Biochemist: The target is the IrrE N-terminal-like domain-containing protein from Listeria.

Its sequence is: MWVKKEVADLINKHGTNEPVELCDILGILLISWDMHEDMNGIYKYLRRNKLIYYNNRLPEHRVRFVIAHELAHAILHPNSNAAYLRNTSWTMLSKAEKQAHEFATYLLIHGINRSDYETKKNLLRAIGIPMEMERFI

The starting nanobody, numbered sequentially along its chain, is: QVQLQESGGGLVQAGGSLRLSCAASGSITTFRHMGWYRQAPGKQREFVAISGNRNTVYAGSVKGRFTISRDNAKNTVYLQMNSLEPEDTAVYYCNVNIRGQQYWGQGTQVTVSA

Computed backbone of the complex, before any changes:
């Protein structure tokens, strides 16, 4: 509930739901980084810099979601470091990681007419959102 | 689409300087996150420096020696490399990220001899 409101407020304030554009507006730097295949991305706060590292091995269609997930940490958990791991089951995720998933999903689906898609899975696939996020739509 | 062209690489002795340029052209209205990466033989490509809207960040190994700058009117980013060391030898790549889509240049070779 409150995560969805935070997303709506963010979009309303800056006039975009694009994660890369929001990072630019907010002064959050995006760095391509060679990481272990089990990692998607990392958010770090270091010497007044908010940094998002995304794995240089990500499939092209997933980069937007990973950046949106890390942007969630910059907005919701700005003073904490966080790592987004691949293949972590939902029950094993921290509250902060669940919130970041929720944030990223709401951010990317903002303004989309769900009736344009035959199934929830088709919508997620079209936008590049992981299938596990079906729980939020 | 977006095309990136690096230039300015070459052979230089340790302690020397080089200035790299990356000119961007094509269907781009605004460059957002432009940066430099490098790849040494047998190693993975690694981050060097990035220029955002208001701030810059450098890899620890180059901080204080390298300076990134931008000329938005020319859609060009620069990397001034001072106090070069043999460990800086690599192909240097320019990168821009547009809505999650990555664009890379062909690379320019930098070789630092002892």
């Amino acid at each position: 509930m409150w995560v969805k409101k935070e997303v709506a407020d963010l979009i309303n304030k800056h006039g975009t739901n694009e994660p890369v554009e929001l990072c630019d507006i907010l002064g959050i730097l995006l760095i391509s980084w060679d990481m272990h295949e089990d990692m998607n991305g990392i958010y770090k706060y270091l010497r007044r810099n908010k940094l998002i590292y995304y794995n240089n091995r990500l499939p092209e269609h997933r980069v937007r979601f990973v950046i949106a997930h890390e942007l969630a940490h910059a907005i919701l958990h700005p003073n904490s470091n966080a790592a987004y791991l691949r293949n972590t089951s939902w029950t094993m995720l921290s509250k902060a990681e669940k919130q970041a998933h929720e944030f990223a999903t709401y951010l990317l689906i903002h303004g989309i007419n769900r009736s344009d898609y035959e199934t929830k899975k088709n919508l997620l696939r079209a936008i590049g959102i992981p299938m596990e996020m079906e729980r939020f739509i | 689409q977006v095309q990136l062209q690096e230039s300015g690489g070459g052979l230089v002795q340790a302690g020397g300087s080089l200035r790299l340029s990356c000119a961007a052209s094509g269907s781009i209205t605004t460059f957002r996150h432009m940066g430099w990466y490098r790849q040494a033989p047998g190693k993975q490509r690694e981050f060097v420096a990035i220029s955002g809207n208001r701030n810059t960040v450098y890899a620890g190994s180059v901080k204080g020696r390298f300076t990134i700058s931008r000329d938005n009117a020319k859609n060009t980013v620069y990397l001034q490399m001072n106090s070069l060391e043999p460990e800086d030898t690599a192909v240097y790549y320019c990168n821009v990220n547009i809505r999650g889509q990555q664009y890379w240049g062909q690379g320019t070779q930098v070789t630092v001899s002892a």

Structural biologist: All the structures and outcomes here are computational predictions, and none has been checked by experiment.

Biochemist: The first candidate makes two replacements in the binder, V57Y and Q102M. What happens?

Structural biologist: Val57 in CDR2 rests against the target's Leu29 and Asn49, while Gln102 in CDR3 touches and hydrogen-bonds to target Tyr54. The pair is predicted to be strongly deleterious. No reliable binding pose emerges, and this candidate cannot separate the two effects.

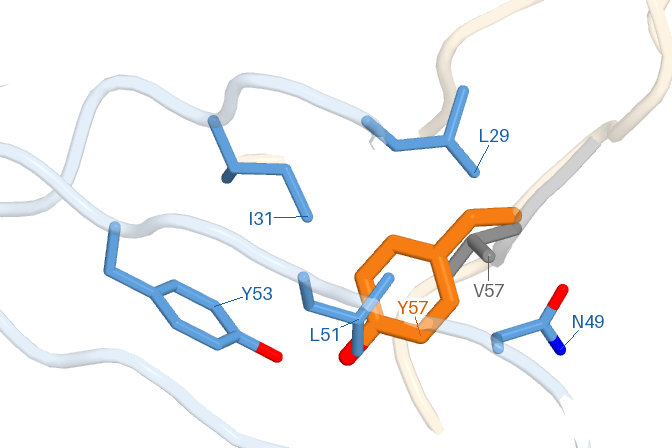
V57Y overlaid on the parent's pose, with the old side chain gray, the new one orange, and target residues including Leu29 and Asn49 blue. These views use one predicted model apiece and draw its polar contacts as dashes; the discussion ignores those that don't recur across predictions.

Biochemist: What about T56V with R99Y?

Structural biologist: Thr56 in CDR2 only grazes target Leu29. Arg99 in CDR3 lies against target Glu18 and forms a salt bridge with Glu21. This candidate badly underperforms the parent in silico, and its placement is too uncertain to show which replacement matters.

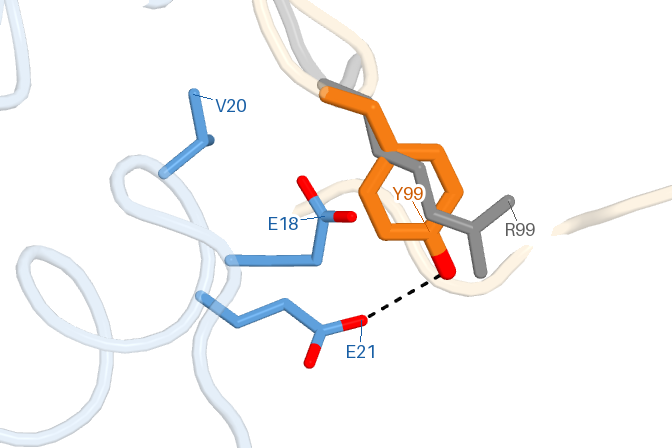
R99Y with target Glu18, Val20 and Glu21.

Biochemist: And T56A alone, trimming that light contact with target Leu29?

Structural biologist: It is predicted to be deleterious, with no dependable pose. So marginal a contact does not explain the loss, though threonine's branched side chain may help shape CDR2.

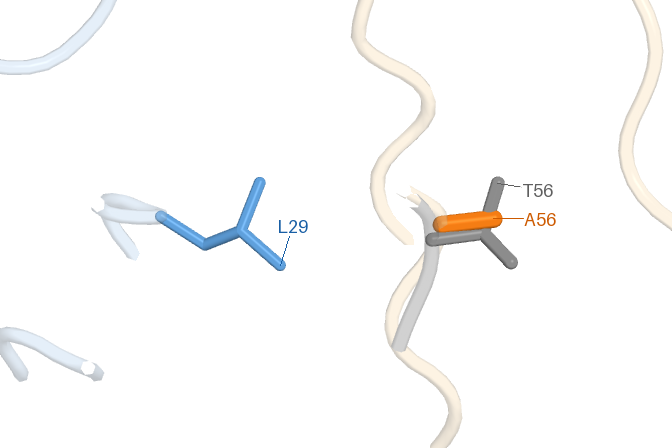
T56A overlaid on the parent's pose beside target Leu29.

Biochemist: How do N55E and T56L fare together?

Structural biologist: Binder Asn55 hydrogen-bonds to the target's Gly27 backbone and to Asn49, and leans on Leu29, which binder Thr56 just brushes. The candidate underperforms in silico and has no settled pose. Glutamate cannot donate hydrogen bonds as an amide does, but the leucine could also contribute.

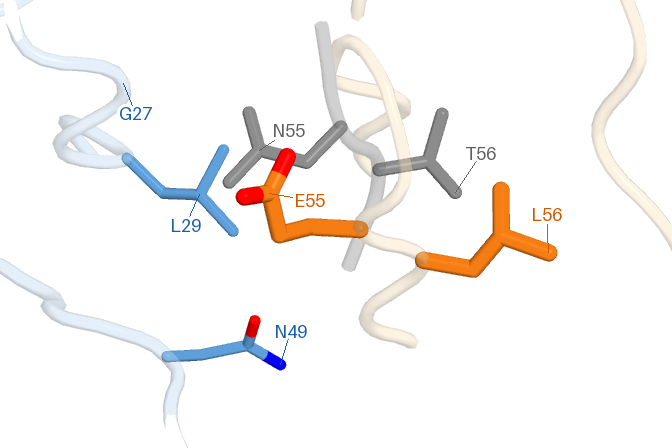
N55E and T56L with target Gly27, Leu29 and Asn49.

Biochemist: What does V57Y do by itself?

Structural biologist: Exchanging the valine that meets target Leu29 and Asn49 is predicted to be highly deleterious. No trustworthy complex results, perhaps because the ring is too bulky here. This replacement could account for the first candidate's loss, leaving the effect of Q102M unknown.

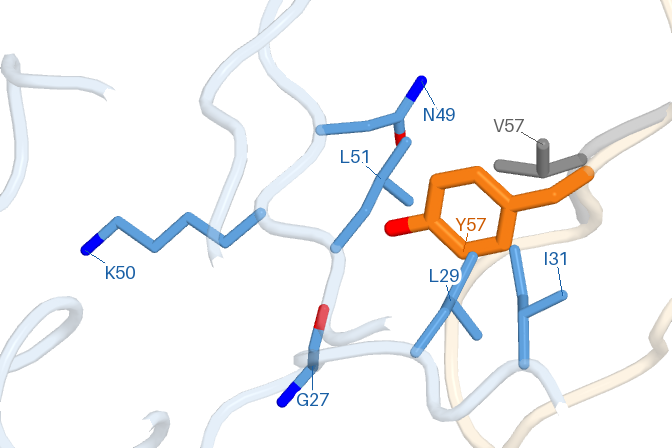
V57Y overlaid on the parent's pose near target Leu29, Ile31, Asn49 and Leu51.

Biochemist: And N55T?

Structural biologist: This removes the amide linking target Gly27 and Asn49, and the candidate underperforms by a wide margin in silico. Its pose is unresolved. Threonine is polar too, but its shorter, branched side chain probably cannot span the same partners.

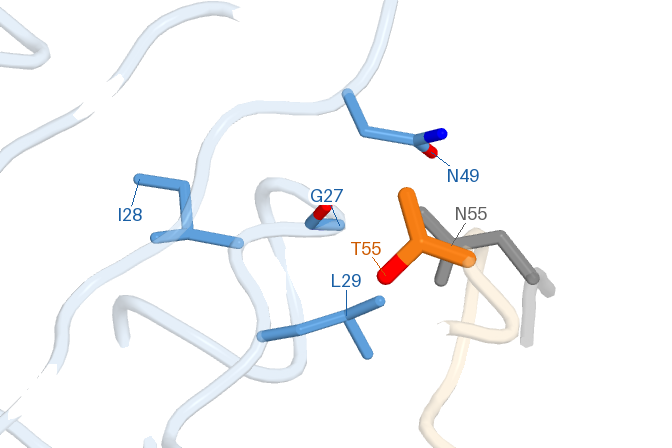
N55T overlaid on the parent's pose near target Gly27, Leu29 and Asn49.

Biochemist: Suppose the binder carries R32M and N53D.

Structural biologist: Arg32 in CDR1 forms a salt bridge with target Asp24, which Asn53 in CDR2 also touches. The prediction is strongly deleterious, without a credible pose. Removing a positive charge and adding a negative one beside an aspartate plausibly turns attraction into repulsion, though neither replacement is isolated.

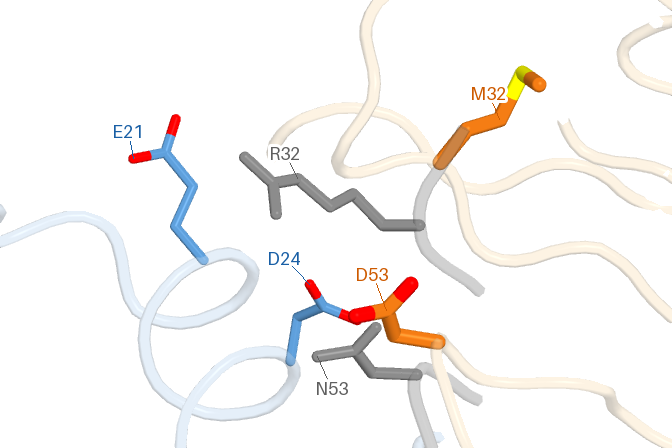
R32M and N53D overlaid on the parent's pose near target Glu21 and Asp24.

Biochemist: What comes of N97Q?

Structural biologist: Asn97 in CDR3 hydrogen-bonds to target Tyr54. With glutamine, the candidate underperforms in silico and cannot be placed reliably. The amide survives, so the extra methylene may put it out of position.

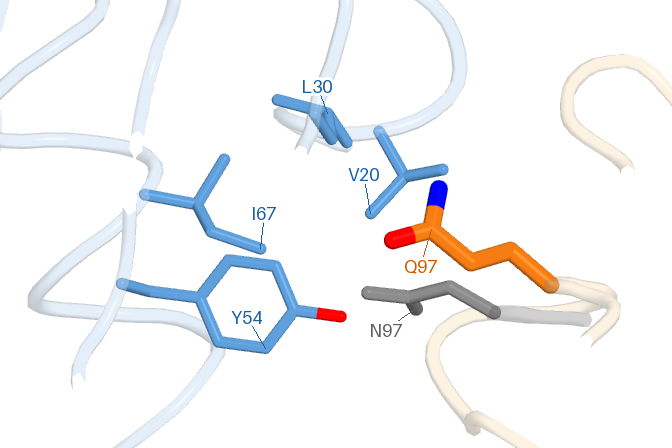
N97Q overlaid on the parent's pose among target Val20, Leu30, Tyr54 and Ile67.

Biochemist: And N55L combined with G100E?

Structural biologist: Binder Asn55 bonds to target Gly27 and Asn49, while Gly100 in CDR3 skims target Val20 and Val63. The combination is predicted to be deleterious, and the new contacts are uncertain. Leucine's side chain cannot hydrogen-bond, and glutamate brings charge toward nonpolar residues, so either could be responsible.

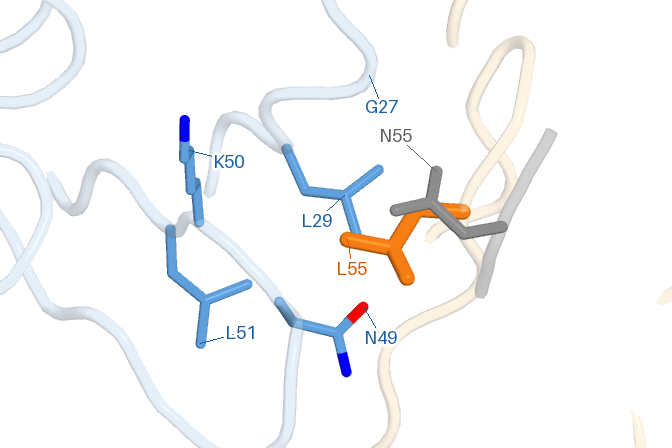
N55L overlaid on the parent's pose near target Gly27, Leu29 and Asn49.

Biochemist: How does R99Y do alone?

Structural biologist: It removes the arginine beside target Glu18 and Glu21, and it greatly underperforms in silico, with no convincing pose. That suffices to explain the earlier loss alongside T56V. The cause could be the missing charge or the rigid ring.

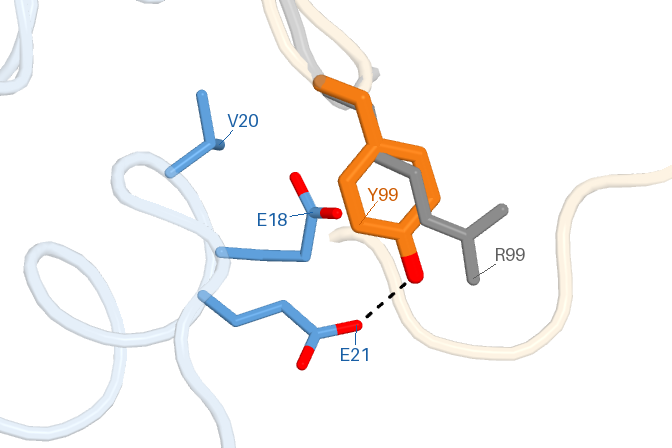
R99Y beside target Glu18, Val20 and Glu21.

Biochemist: What about R32K?

Structural biologist: The binder's arginine pairs with target Asp24, and lysine is predicted to be deleterious despite keeping the charge. The pose is undetermined, but arginine's reach or its flat guanidinium group may matter.

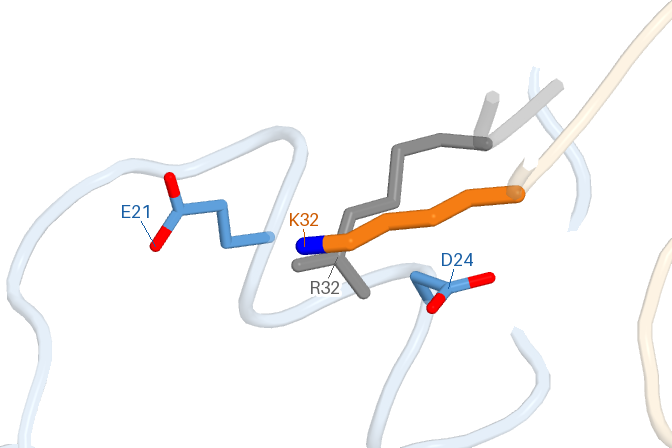
R32K overlaid on the parent's pose near target Glu21 and Asp24.

Biochemist: And H33Q?

Structural biologist: His33 in CDR1 sits against target Cys23, Asp24 and Leu30. This candidate far outperforms the parent in silico and takes its place. Gln33 hydrogen-bonds to target Asp24 and the backbones of Ile28 and Leu30, and contacts Leu29. A flexible amide, both donor and acceptor, probably suits this exposed backbone better than a ring does. Elsewhere, binder Trp104 meets target Ser32, while binder Asn97 loses its bond to Tyr54 and binder Arg99 lets go of Glu18 and Glu21.

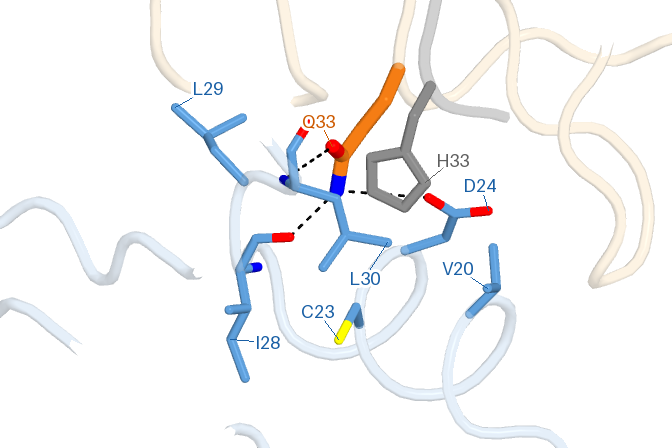
H33Q with target Cys23, Asp24, Ile28, Leu29 and Leu30.

Biochemist: With H33Q carried forward, what does N53R do?

Structural biologist: In this parent, Asn53 has no consistent target contact. The replacement is predicted to be beneficial and is kept. Arg53 lies against target Asp24, possibly helped by opposite charges, although no salt bridge appears. Hydrogen bonds form from binder Asn55 to the target's Gly27 backbone and from binder Asn97 to Tyr54, and binder Val57 meets Asn49. Meanwhile, binder Ile50 and Trp104 lose touch with target Ile31 and Ser32, respectively.

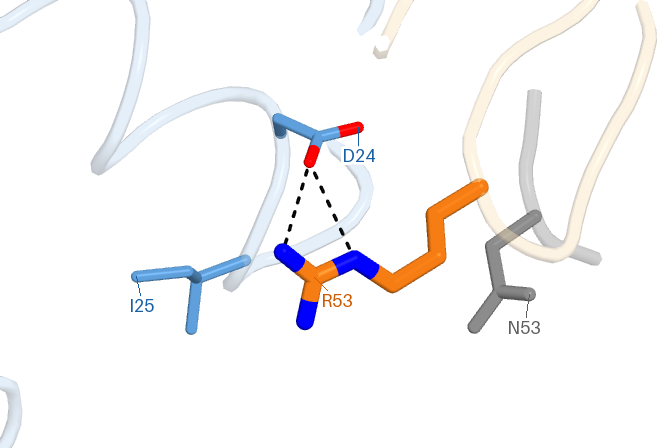
N53R with target Asp24 and Ile25.

Biochemist: What if F31G and V57A are added?

Structural biologist: Phe31 in CDR1 makes no lasting target contact, and Val57 rests on target Leu29 and Asn49. The candidate outperforms in silico and becomes the parent. Gly31 only brushes target Asp24, and Ala57 grazes target Leu29, Asn49 and Leu51. However, the backbones of binder Gln33 and Thr56 gain hydrogen bonds to target Asp24 and Asn49, respectively, and Gln33 settles against Leu30. Smaller side chains may let the loops sit closer, but neither replacement can take the credit alone.

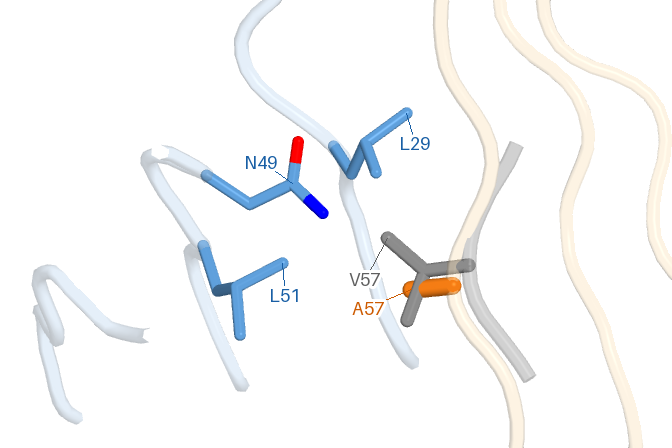
V57A with target Leu29, Asn49 and Leu51.

Biochemist: How about G52R with R53Y?

Structural biologist: Gly52 in CDR2 lightly touches target Leu29, and Arg53 now lies along target Asp24 and Ile25. Together the replacements are predicted to be severely deleterious, leaving no reliable pose. Arginine may not fit where glycine sits, though the tyrosine could share the blame.

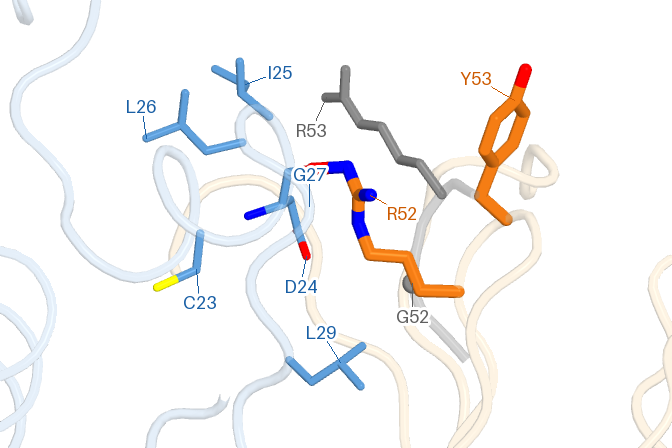
G52R and R53Y with target Cys23 through Gly27 and Leu29.

Biochemist: What happens with R99E?

Structural biologist: In the current parent, Arg99 again touches target Glu18 and pairs with Glu21. Reversing its charge is predicted to be neutral, so the parent stays. Glu99 sits close to both target glutamates, but it contacts Glu18 and Val20 and hydrogen-bonds to the backbones of Val20 and Glu21, which may offset the repulsion. Tyrosine's earlier loss may therefore reflect shape more than charge, although the parents differ.

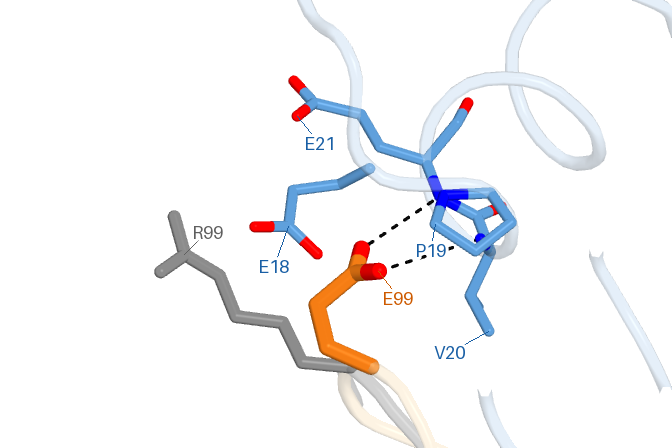
R99E with target Glu18, Pro19, Val20 and Glu21.

Biochemist: And G52S?

Structural biologist: The binder's glycine scarcely reaches target Leu29. Serine underperforms in silico, itself only skimming target Asp24 and Leu29. Binder Gln33 trades its hydrogen bonds to Asp24 for simple contact, and binder Asn55 loses its bond to Asn49. A new salt bridge from binder Arg32 to Glu21 and a bond from the binder's Arg53 backbone to Asp24 apparently do not compensate. Even a small side chain here seems to shift the loops.

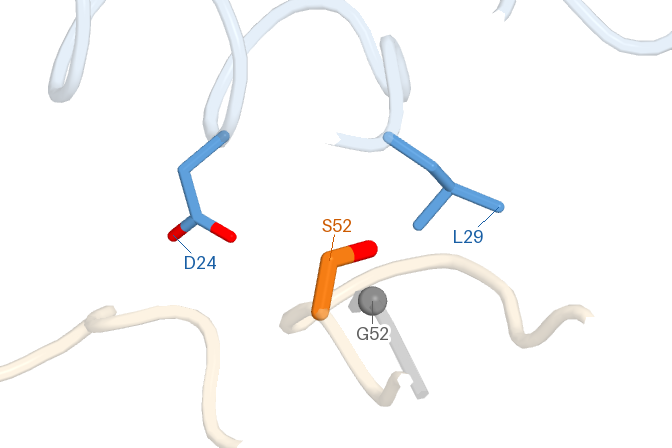
G52S with target Asp24 and Leu29.

Biochemist: What does R53S do?

Structural biologist: Arg53 lies against target Asp24 and Ile25. Serine is predicted to be neutral and is not kept. It hydrogen-bonds to Asp24 through both backbone and side chain. Binder Gln33 now touches Asp24 without bonding to it, and binder Asn55 leans on target Gly27 but loses its bond to Asn49. These changes may cancel, suggesting that position 53 need not be positive.

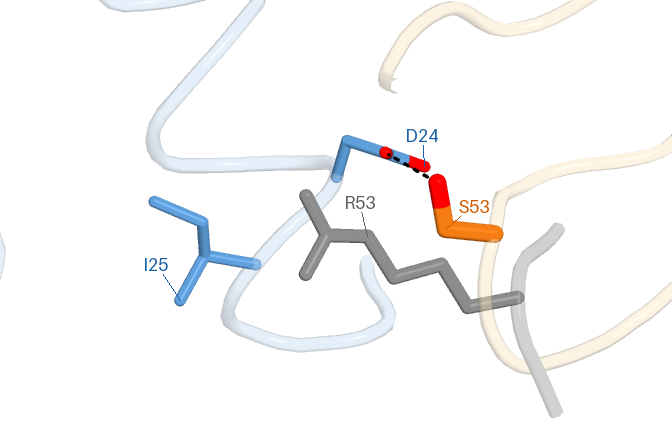
R53S with target Asp24 and Ile25.

Biochemist: Which design is best overall?

Structural biologist: The one carrying F31G, H33Q, N53R and V57A, which far outperforms the starting nanobody in silico and has a confidently modelled interface.

Its sequence is: QVQLQESGGGLVQAGGSLRLSCAASGSITTGRQMGWYRQAPGKQREFVAISGRRNTAYAGSVKGRFTISRDNAKNTVYLQMNSLEPEDTAVYYCNVNIRGQQYWGQGTQVTVSA

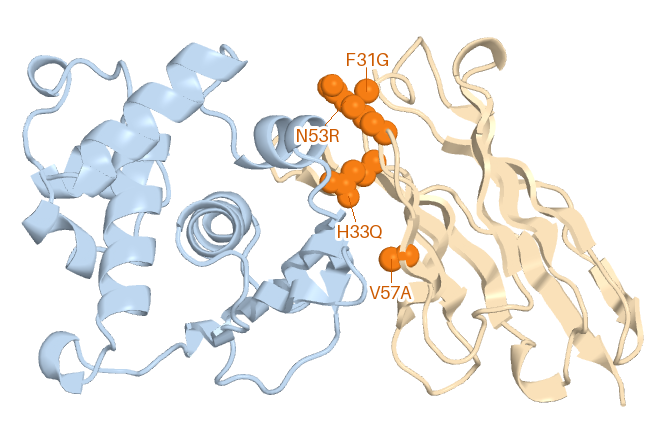
The final complex, with the target pale blue, the binder pale orange, and side chains that differ from the start as orange spheres.

Biochemist: So what does this target want from a binder?

Structural biologist: The predictions favor well-placed hydrogen bonds to the target's stretch from Asp24 to Leu30, especially its backbone. On the binder, that means glutamine at 33, asparagine at 55, arginine at 32, and a residue at 53 that engages Asp24, such as arginine or serine. They also favor keeping Gly52 and Thr56, with Gly31 and Ala57 supported only as a pair.

In CDR3, Asn97 and Gln102 hydrogen-bond to target Tyr54, Gln101 bonds to target Glu60, and position 99 accepts arginine or glutamate. The binder's framework residues Tyr37, Gln44 and Phe47 cover target Ile31 through Asp34, though no candidate probes them.

The predictions argue against tyrosine at 57 or 99, adding a side chain at 52, and assuming that lookalike replacements such as R32K or N97Q come free.